Biochemist: The target is a KEOPS complex subunit from Methanobacteriaceae: MKVKTKITFTYSDNKNAQIAYNSLYPDNEGFIESKVENNKLICYIENEKISTVLNTIEDLIQCEKVIEVTSKIV

The starting design is an 83-residue minibinder: SKKQKRAMRIAKNLLIDLRSAIEEALSTDKTVVVRILRDKKTGEVLYRITVFKTGNHLRIIIKIFDPSFSAPLIIIEIDRDNN

In silico complex, binder last:
């Protein structure tokens, strides 16, 4: 069983997409691959189990919330 | 903050609906399962989950529109083989 996931976060501009990209820590680079295209942050996840993918999606969405807080402070 | 608390609630509801939609697609003969959350005050769509089943394959498209996220649009595309 193979699960492939693409997540596209569309920001208001490239600066916000870059901030989001830099906030995603690369320690999970073999698990999550990401890039910035214009105002979009694009993340790719591949796993054998959908339950693991769903947990990863939850973690990324929660990280996106943290990214907004950090952006406002900076 | 209120915005952060709302985003957490939306994310929690999303995951519950997503798991439910996948279970329905896998346990029934339906080829399309849809879940939609709307803002009770405005009627605006906050997210839409669509599960497409073709043979042994699931394709899931999730669109999130809720303004509590810093990204005004989040699109999640999941492709899964059932075997």
């Amino acid at each position: 069983m193979k699960v492939k996931t693409k997540i596209t976060f569309t920001y208001s501009d490239n600066k916000n997409a870059q901030i989001a990209y830099n906030s995603l820590y690369p320690d999970n680079e073999g698990f999550i691959e990401s890039k910035v295209e214009n105002n979009k942050l694009i993340c790719y996840i591949e796993n054998e189990k959908i339950s693991t993918v769903l947990n990863t999606i939850e973690d990324l969405i929660q990280c996106e919330k943290v990214i907004e807080v950090t952006s406002k402070i900076v | 903050s209120k915005k952060q608390k709302r985003a957490m609630r939306i994310a929690k509801n999303l995951l519950i609906d997503l798991r439910s939609a996948i279970e329905e697609a896998l346990s029934t003969d339906k080829t399309v399962v849809v879940r939609i959350l709307r803002d009770k005050k405005t009627g605006e769509v906050l997210y839409r989950i669509t599960v497409f089943k073709t043979g042994n394959h699931l394709r899931i498209i999730i669109k999130i529109f809720d303004p509590s996220f810093s990204a005004p649009l989040i699109i999640i595309e999941i492709d899964r083989d059932n075997n």

How does it sit?

Structural biologist: The structures and outcomes here are all computed predictions, not measurements. The binder's fourth strand pairs, backbone to backbone, with the target strand from Lys2 to Thr10. Its first helix lies along the target helix from Leu54 to Glu68, and its loop from Phe69 to Pro72 reaches both elements.

Biochemist: The binder's Ser70 hydrogen-bonds to target Glu64 and rests against Glu68. What does Ser70 to Ala do?

Structural biologist: Predicted affinity is essentially unchanged, so serine stays. Ala70 makes no lasting target contact, which suggests that serine's bonds add little here.

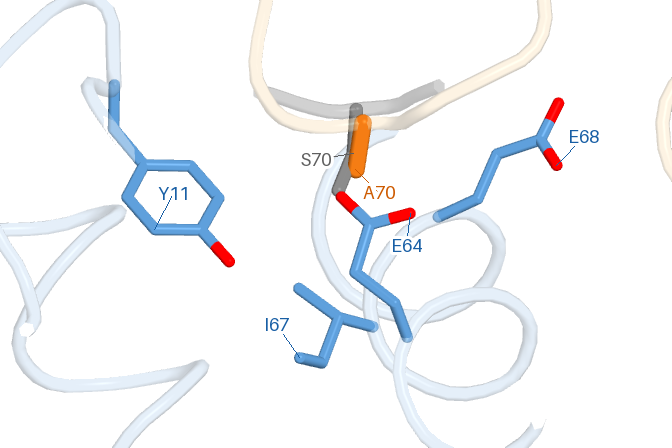
Binder Ser70 to Ala, with the old side chain gray, the new one orange, and target Tyr11, Glu64, Ile67 and Glu68 blue. Here and below, any dashes link polar atoms that lie close in one sampled model; the discussion ignores those that don't recur across predictions.

Biochemist: What about Lys3 to Trp with Ile22 to Thr? The lysine forms a salt bridge with target Glu68, and the isoleucine grazes target Ile50 and Leu54.

Structural biologist: That mutant is predicted to bind worse. Trp3 meets target Val69 instead, Thr22 loses touch, and the binder's Arg19 and Phe69 also give up contacts. Losing either the charge pair or nonpolar surface could be responsible.

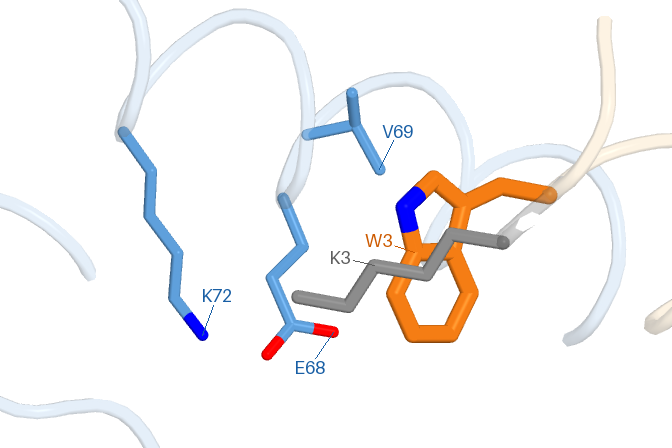
Binder Lys3 to Trp, beside target Glu68, Val69 and Lys72.

Biochemist: The binder's Met8 lies against target Lys65. How does Met8 to Lys fare?

Structural biologist: It is computed to be neutral and is not kept. Lys8 only brushes target Gln62, Glu64 and Ile67, so the methionine's packing seems dispensable.

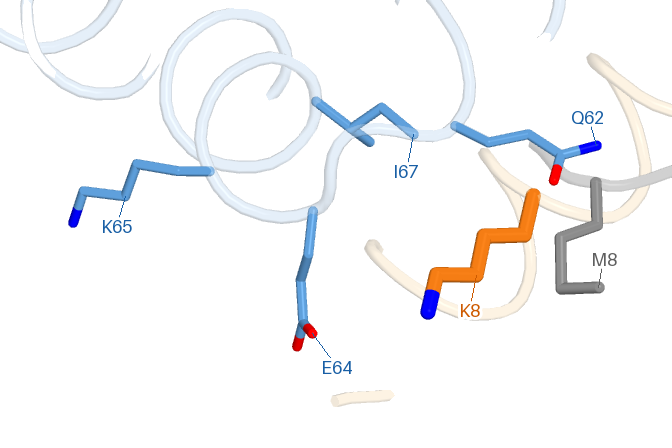
Binder Met8 to Lys, with target Gln62, Glu64, Lys65 and Ile67.

Biochemist: And Ala11 to Ser with Leu15 to Phe? The alanine just reaches target Ile61, while the leucine contacts target Glu58.

Structural biologist: The modelled interface holds about level, so the starting design remains the running best. Phe15 covers target Glu58, Ile61 and Gln62, but binder Leu18 leaves target Leu54. Gains and losses may cancel.

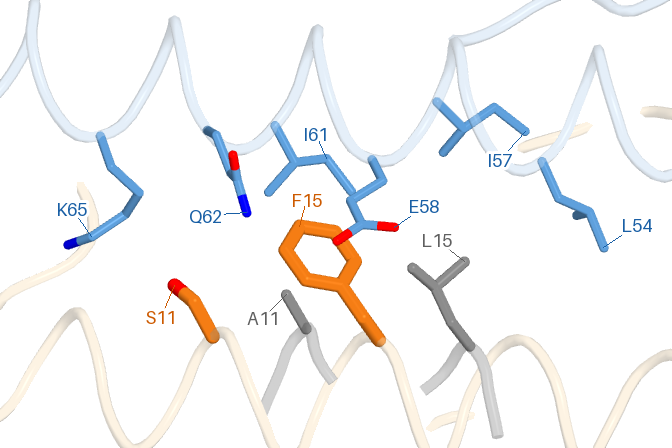
Binder Leu15 to Phe and Ala11 to Ser, with target residues including Glu58, Ile61, Gln62 and Lys65.

Biochemist: The binder's Leu18 rests on target Leu54. What comes of Leu18 to Glu?

Structural biologist: Predicted affinity falls. Glu18 still meets that leucine, probably at the cost of placing a charge against a nonpolar surface. Elsewhere, binder Lys3 loses its salt bridge, and binder Phe69 leaves target Ile61 and Glu64.

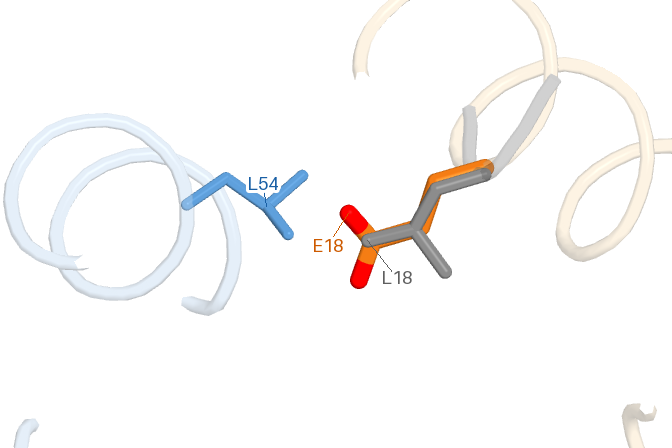
Binder Leu18 to Glu, next to target Leu54.

Biochemist: In the binder's loop, Ala71 touches target Phe9 and Tyr11, and its backbone bonds to Glu64. What about Ala71 to Val?

Structural biologist: The modelled interface improves, and this becomes the running best. Val71 meets the same aromatic rings, probably filling the space more fully, and its backbone now bonds to target Glu68. Binder Arg19 gains a salt bridge with target Glu58, although binder Lys3 loses its own.

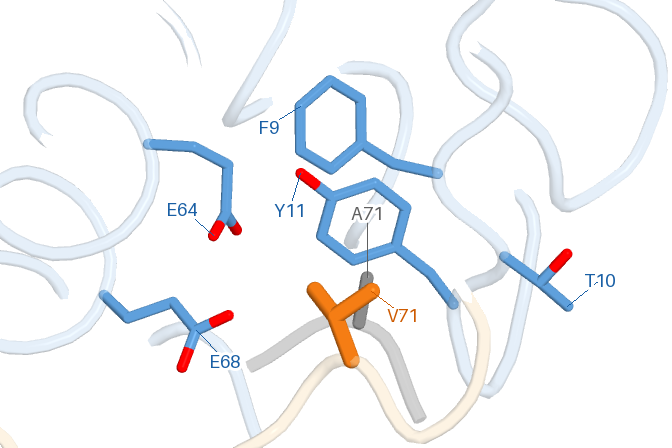
Binder Ala71 to Val, with target Phe9, Thr10, Tyr11, Glu64 and Glu68.

Biochemist: Binder Ala11 now contacts target Lys65, and the backbone of binder Ser70 bonds to target Glu68. Suppose Ala11 to Leu comes with Ser70 to Ala?

Structural biologist: The pair is computed to be favorable, and both join Val71 in the running best. Leu11 spans target Gln62 and Lys65, while Ala70 keeps the backbone bond and nestles against Glu68. Added packing is the likely reason. Ala70 alone is neutral without Val71, but that different setting leaves the credit here unassigned.

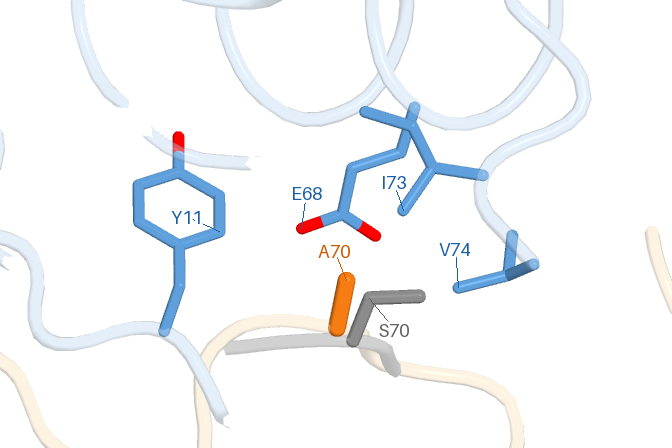
Binder Ser70 to Ala, with target Tyr11, Glu68, Ile73 and Val74.

Biochemist: Binder Leu18 now only skims target Ile57 and Ile61. How about Leu18 to Ile?

Structural biologist: Predicted affinity hardly moves, and leucine stays. Ile18 lightly touches target Ile61. Unlike glutamate, it keeps the position nonpolar, which may be enough.

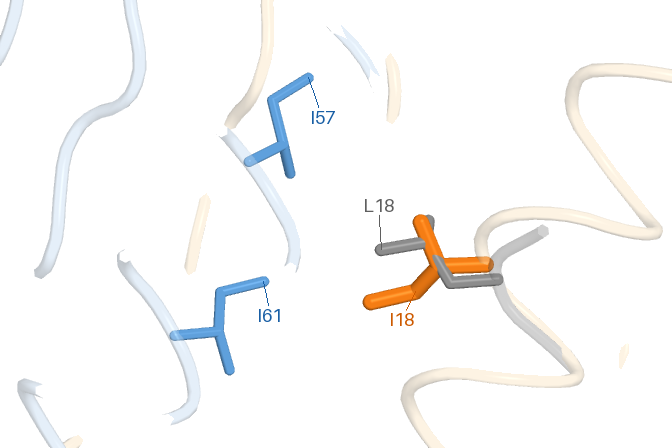
Binder Leu18 to Ile, near target Ile57 and Ile61.

Biochemist: Take Leu15 to Asn with Ala70 to Thr. The leucine covers target Glu58, Ile61 and Gln62, and the alanine holds target Glu68.

Structural biologist: The modelled interface deteriorates sharply, and the binder shifts. Thr70 hydrogen-bonds to target Thr10, Glu64 and Glu68, but Asn15 merely grazes target Leu54, and binder Arg19 loses its salt bridge. The new bonds apparently cannot make up for the lost helix contacts, though either replacement could drive the shift.

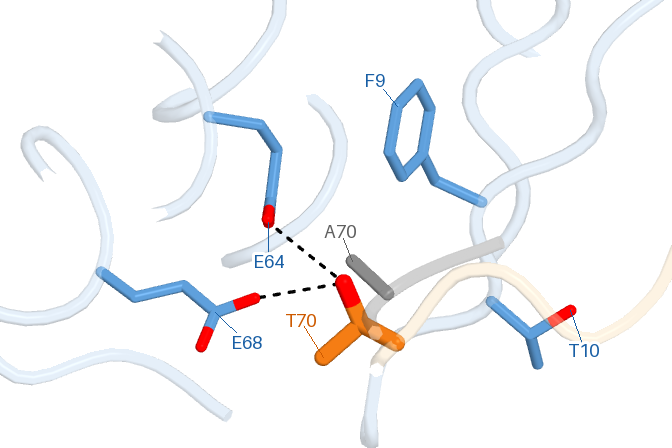
Binder Ala70 to Thr, with the old binder laid onto the new pose, near target Phe9, Thr10, Glu64 and Glu68.

Biochemist: Binder Leu73 pairs its backbone with target Thr10 and also leans on it. What does Leu73 to Gln do?

Structural biologist: It is expected to make little difference and is not kept. Gln73 loses the packing but retains the backbone bond, probably the more important contact.

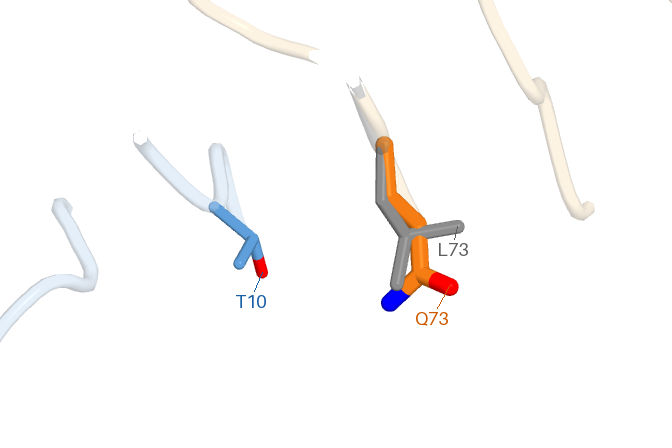
Binder Leu73 to Gln, opposite target Thr10.

Biochemist: And Leu73 to Lys, at that same contact with target Thr10?

Structural biologist: This mutant is predicted to bind about as well, so leucine remains. The backbone bond survives again, suggesting that the pairing here tolerates varied side chains.

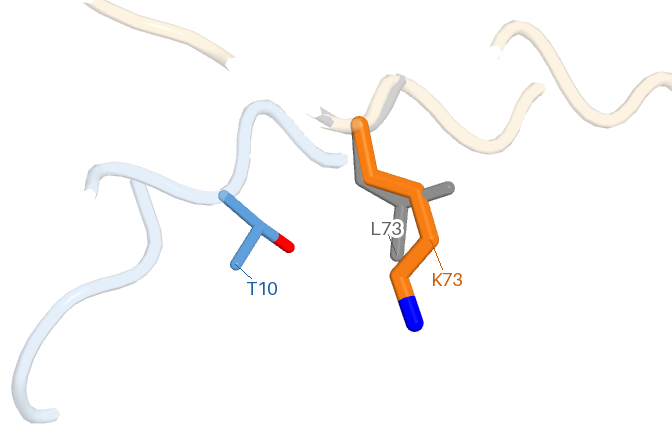
Binder Leu73 to Lys, opposite target Thr10.

Biochemist: Arg59, in the binder's third strand, has no persistent partner on the target. What about Arg59 to His?

Structural biologist: Predicted affinity stays level, and arginine is retained. His59 finds no partner either, presumably because it lies outside the interface.

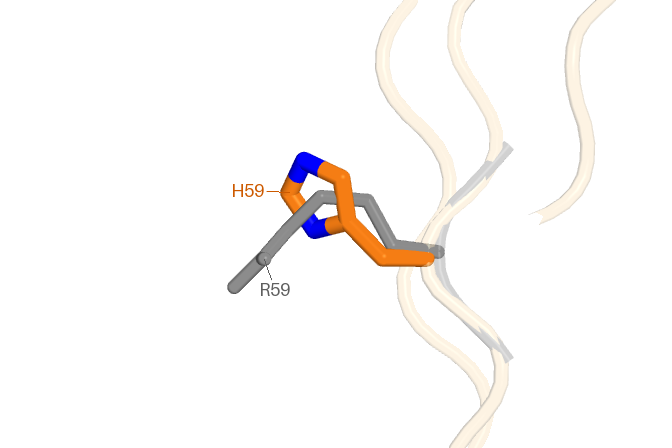
Binder Arg59 to His, with no target residue close enough to draw.

Biochemist: Binder Glu77 pairs with the backbone of target Lys6, and binder Asn82 brushes target Met1. What follows from Glu77 to Tyr with Asn82 to Tyr?

Structural biologist: Together they are expected to hurt. Tyr77 pairs with target Lys4 instead, while Tyr82 bonds to target Met1 and lies against it and Lys2. Binder Pro72 also leaves target Tyr11. The strands seem to slip out of register, which may outweigh the new contacts.

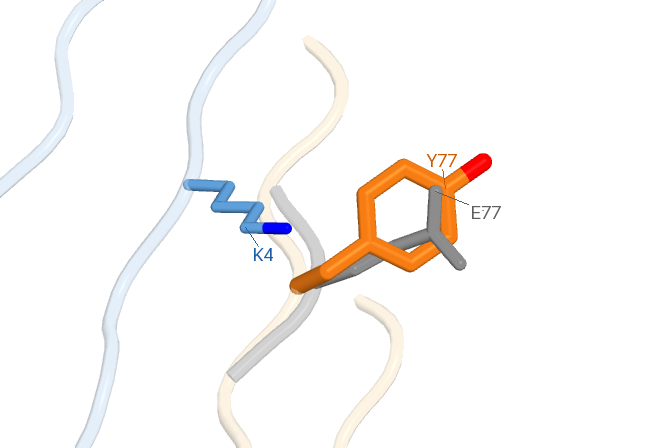
Binder Glu77 to Tyr, with the old binder laid onto the new pose, beside target Lys4.

Biochemist: How about Gln4 to Ile with Leu26 to Phe? The glutamine contacts target Val69, and the leucine just reaches target Ile50.

Structural biologist: The computed effect is negligible, so neither is kept. Ile4 stays on Val69 and Phe26 settles against Ile50, but binder Pro72 and Ile78 lose target Tyr11 and Thr5, respectively. Packing seems to be traded from one place to another.

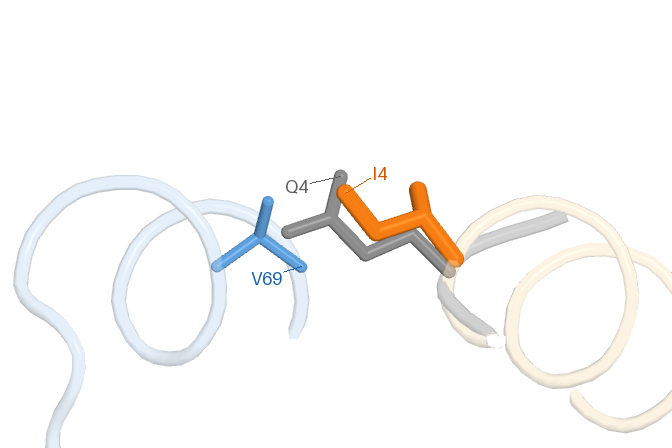
Binder Gln4 to Ile, next to target Val69.

Biochemist: Binder Leu11 spans target Gln62 and Lys65, and binder Phe69 also rests on that lysine. What of Leu11 to Ile with Phe69 to Ile?

Structural biologist: That is computed to be unfavorable. Ile11 keeps only target Lys65, Ile69 scarcely reaches it, and binder Ser68 loses its backbone bond to it. All these replacements stay nonpolar, so shape and reach probably matter at one or both sites.

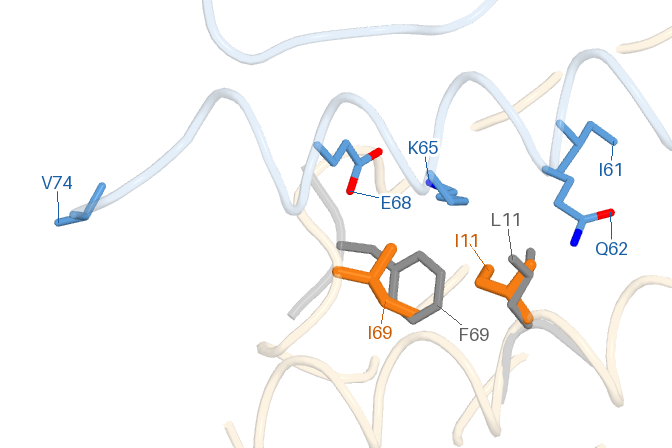
Binder Leu11 to Ile and Phe69 to Ile, with target residues including Gln62, Lys65 and Glu68.

Biochemist: And Leu15 to Tyr with Pro72 to Ser? The leucine lies across target Glu58, Ile61 and Gln62, and the proline against target Tyr11.

Structural biologist: Predicted affinity falls steeply. Tyr15 retains only Glu58, Ser72 pairs with the backbone of target Thr10, and binder Leu11, Ser68 and Phe69 all lose target Lys65. Since the Phe15 mutant is neutral in its earlier setting, ring size alone seems an unlikely cause. Tyrosine's hydroxyl or the loss of proline's rigidity could be responsible.

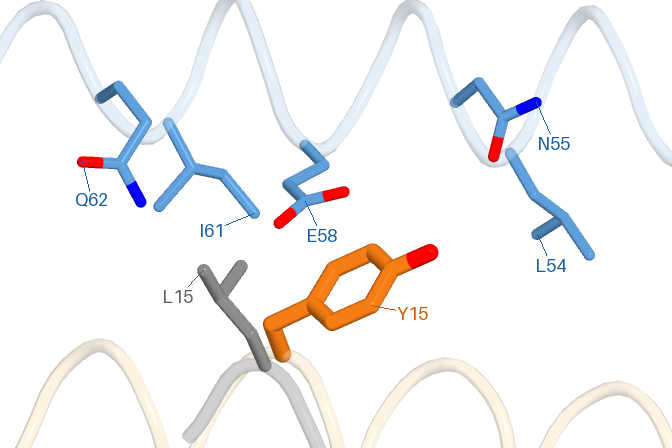
Binder Leu15 to Tyr, with target Leu54, Asn55, Glu58, Ile61 and Gln62.

Biochemist: Which design comes out best overall?

Structural biologist: The one carrying Ala11 to Leu, Ser70 to Ala and Ala71 to Val, which is predicted to bind far better than the start: SKKQKRAMRILKNLLIDLRSAIEEALSTDKTVVVRILRDKKTGEVLYRITVFKTGNHLRIIIKIFDPSFAVPLIIIEIDRDNN

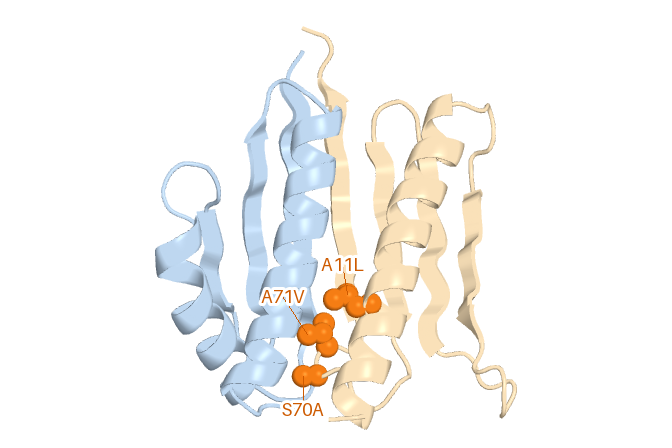
The final complex, with the target pale blue, the binder pale orange, and the side chains that differ from the start as orange spheres.

Biochemist: So what does this target want from a binder?

Structural biologist: The predictions favor a strand paired in register with target Lys2 through Thr10, with the nonpolar binder residues Ile74, Ile76 and Ile78 covering target Phe9, Ile7, Thr5 and Ile57. In the binder's loop, they favor valine over alanine at position 71, against target Phe9 and Tyr11, with Phe69, Ala70 and Pro72 alongside.

On the binder's helix, they favor leucines at 11 and 15 lying across the target helix, a nonpolar residue at 18, and Arg19 reaching target Asn55 and Glu58. Binder positions 8, 59 and 73 appear tolerant.

They argue against glutamate at binder position 18. Less certainly, because those replacements come in pairs, they also disfavor polar groups at 15, isoleucines at 11 and 69, losing Pro72, combining Trp3 with Thr22, and changes that shift the strand pairing.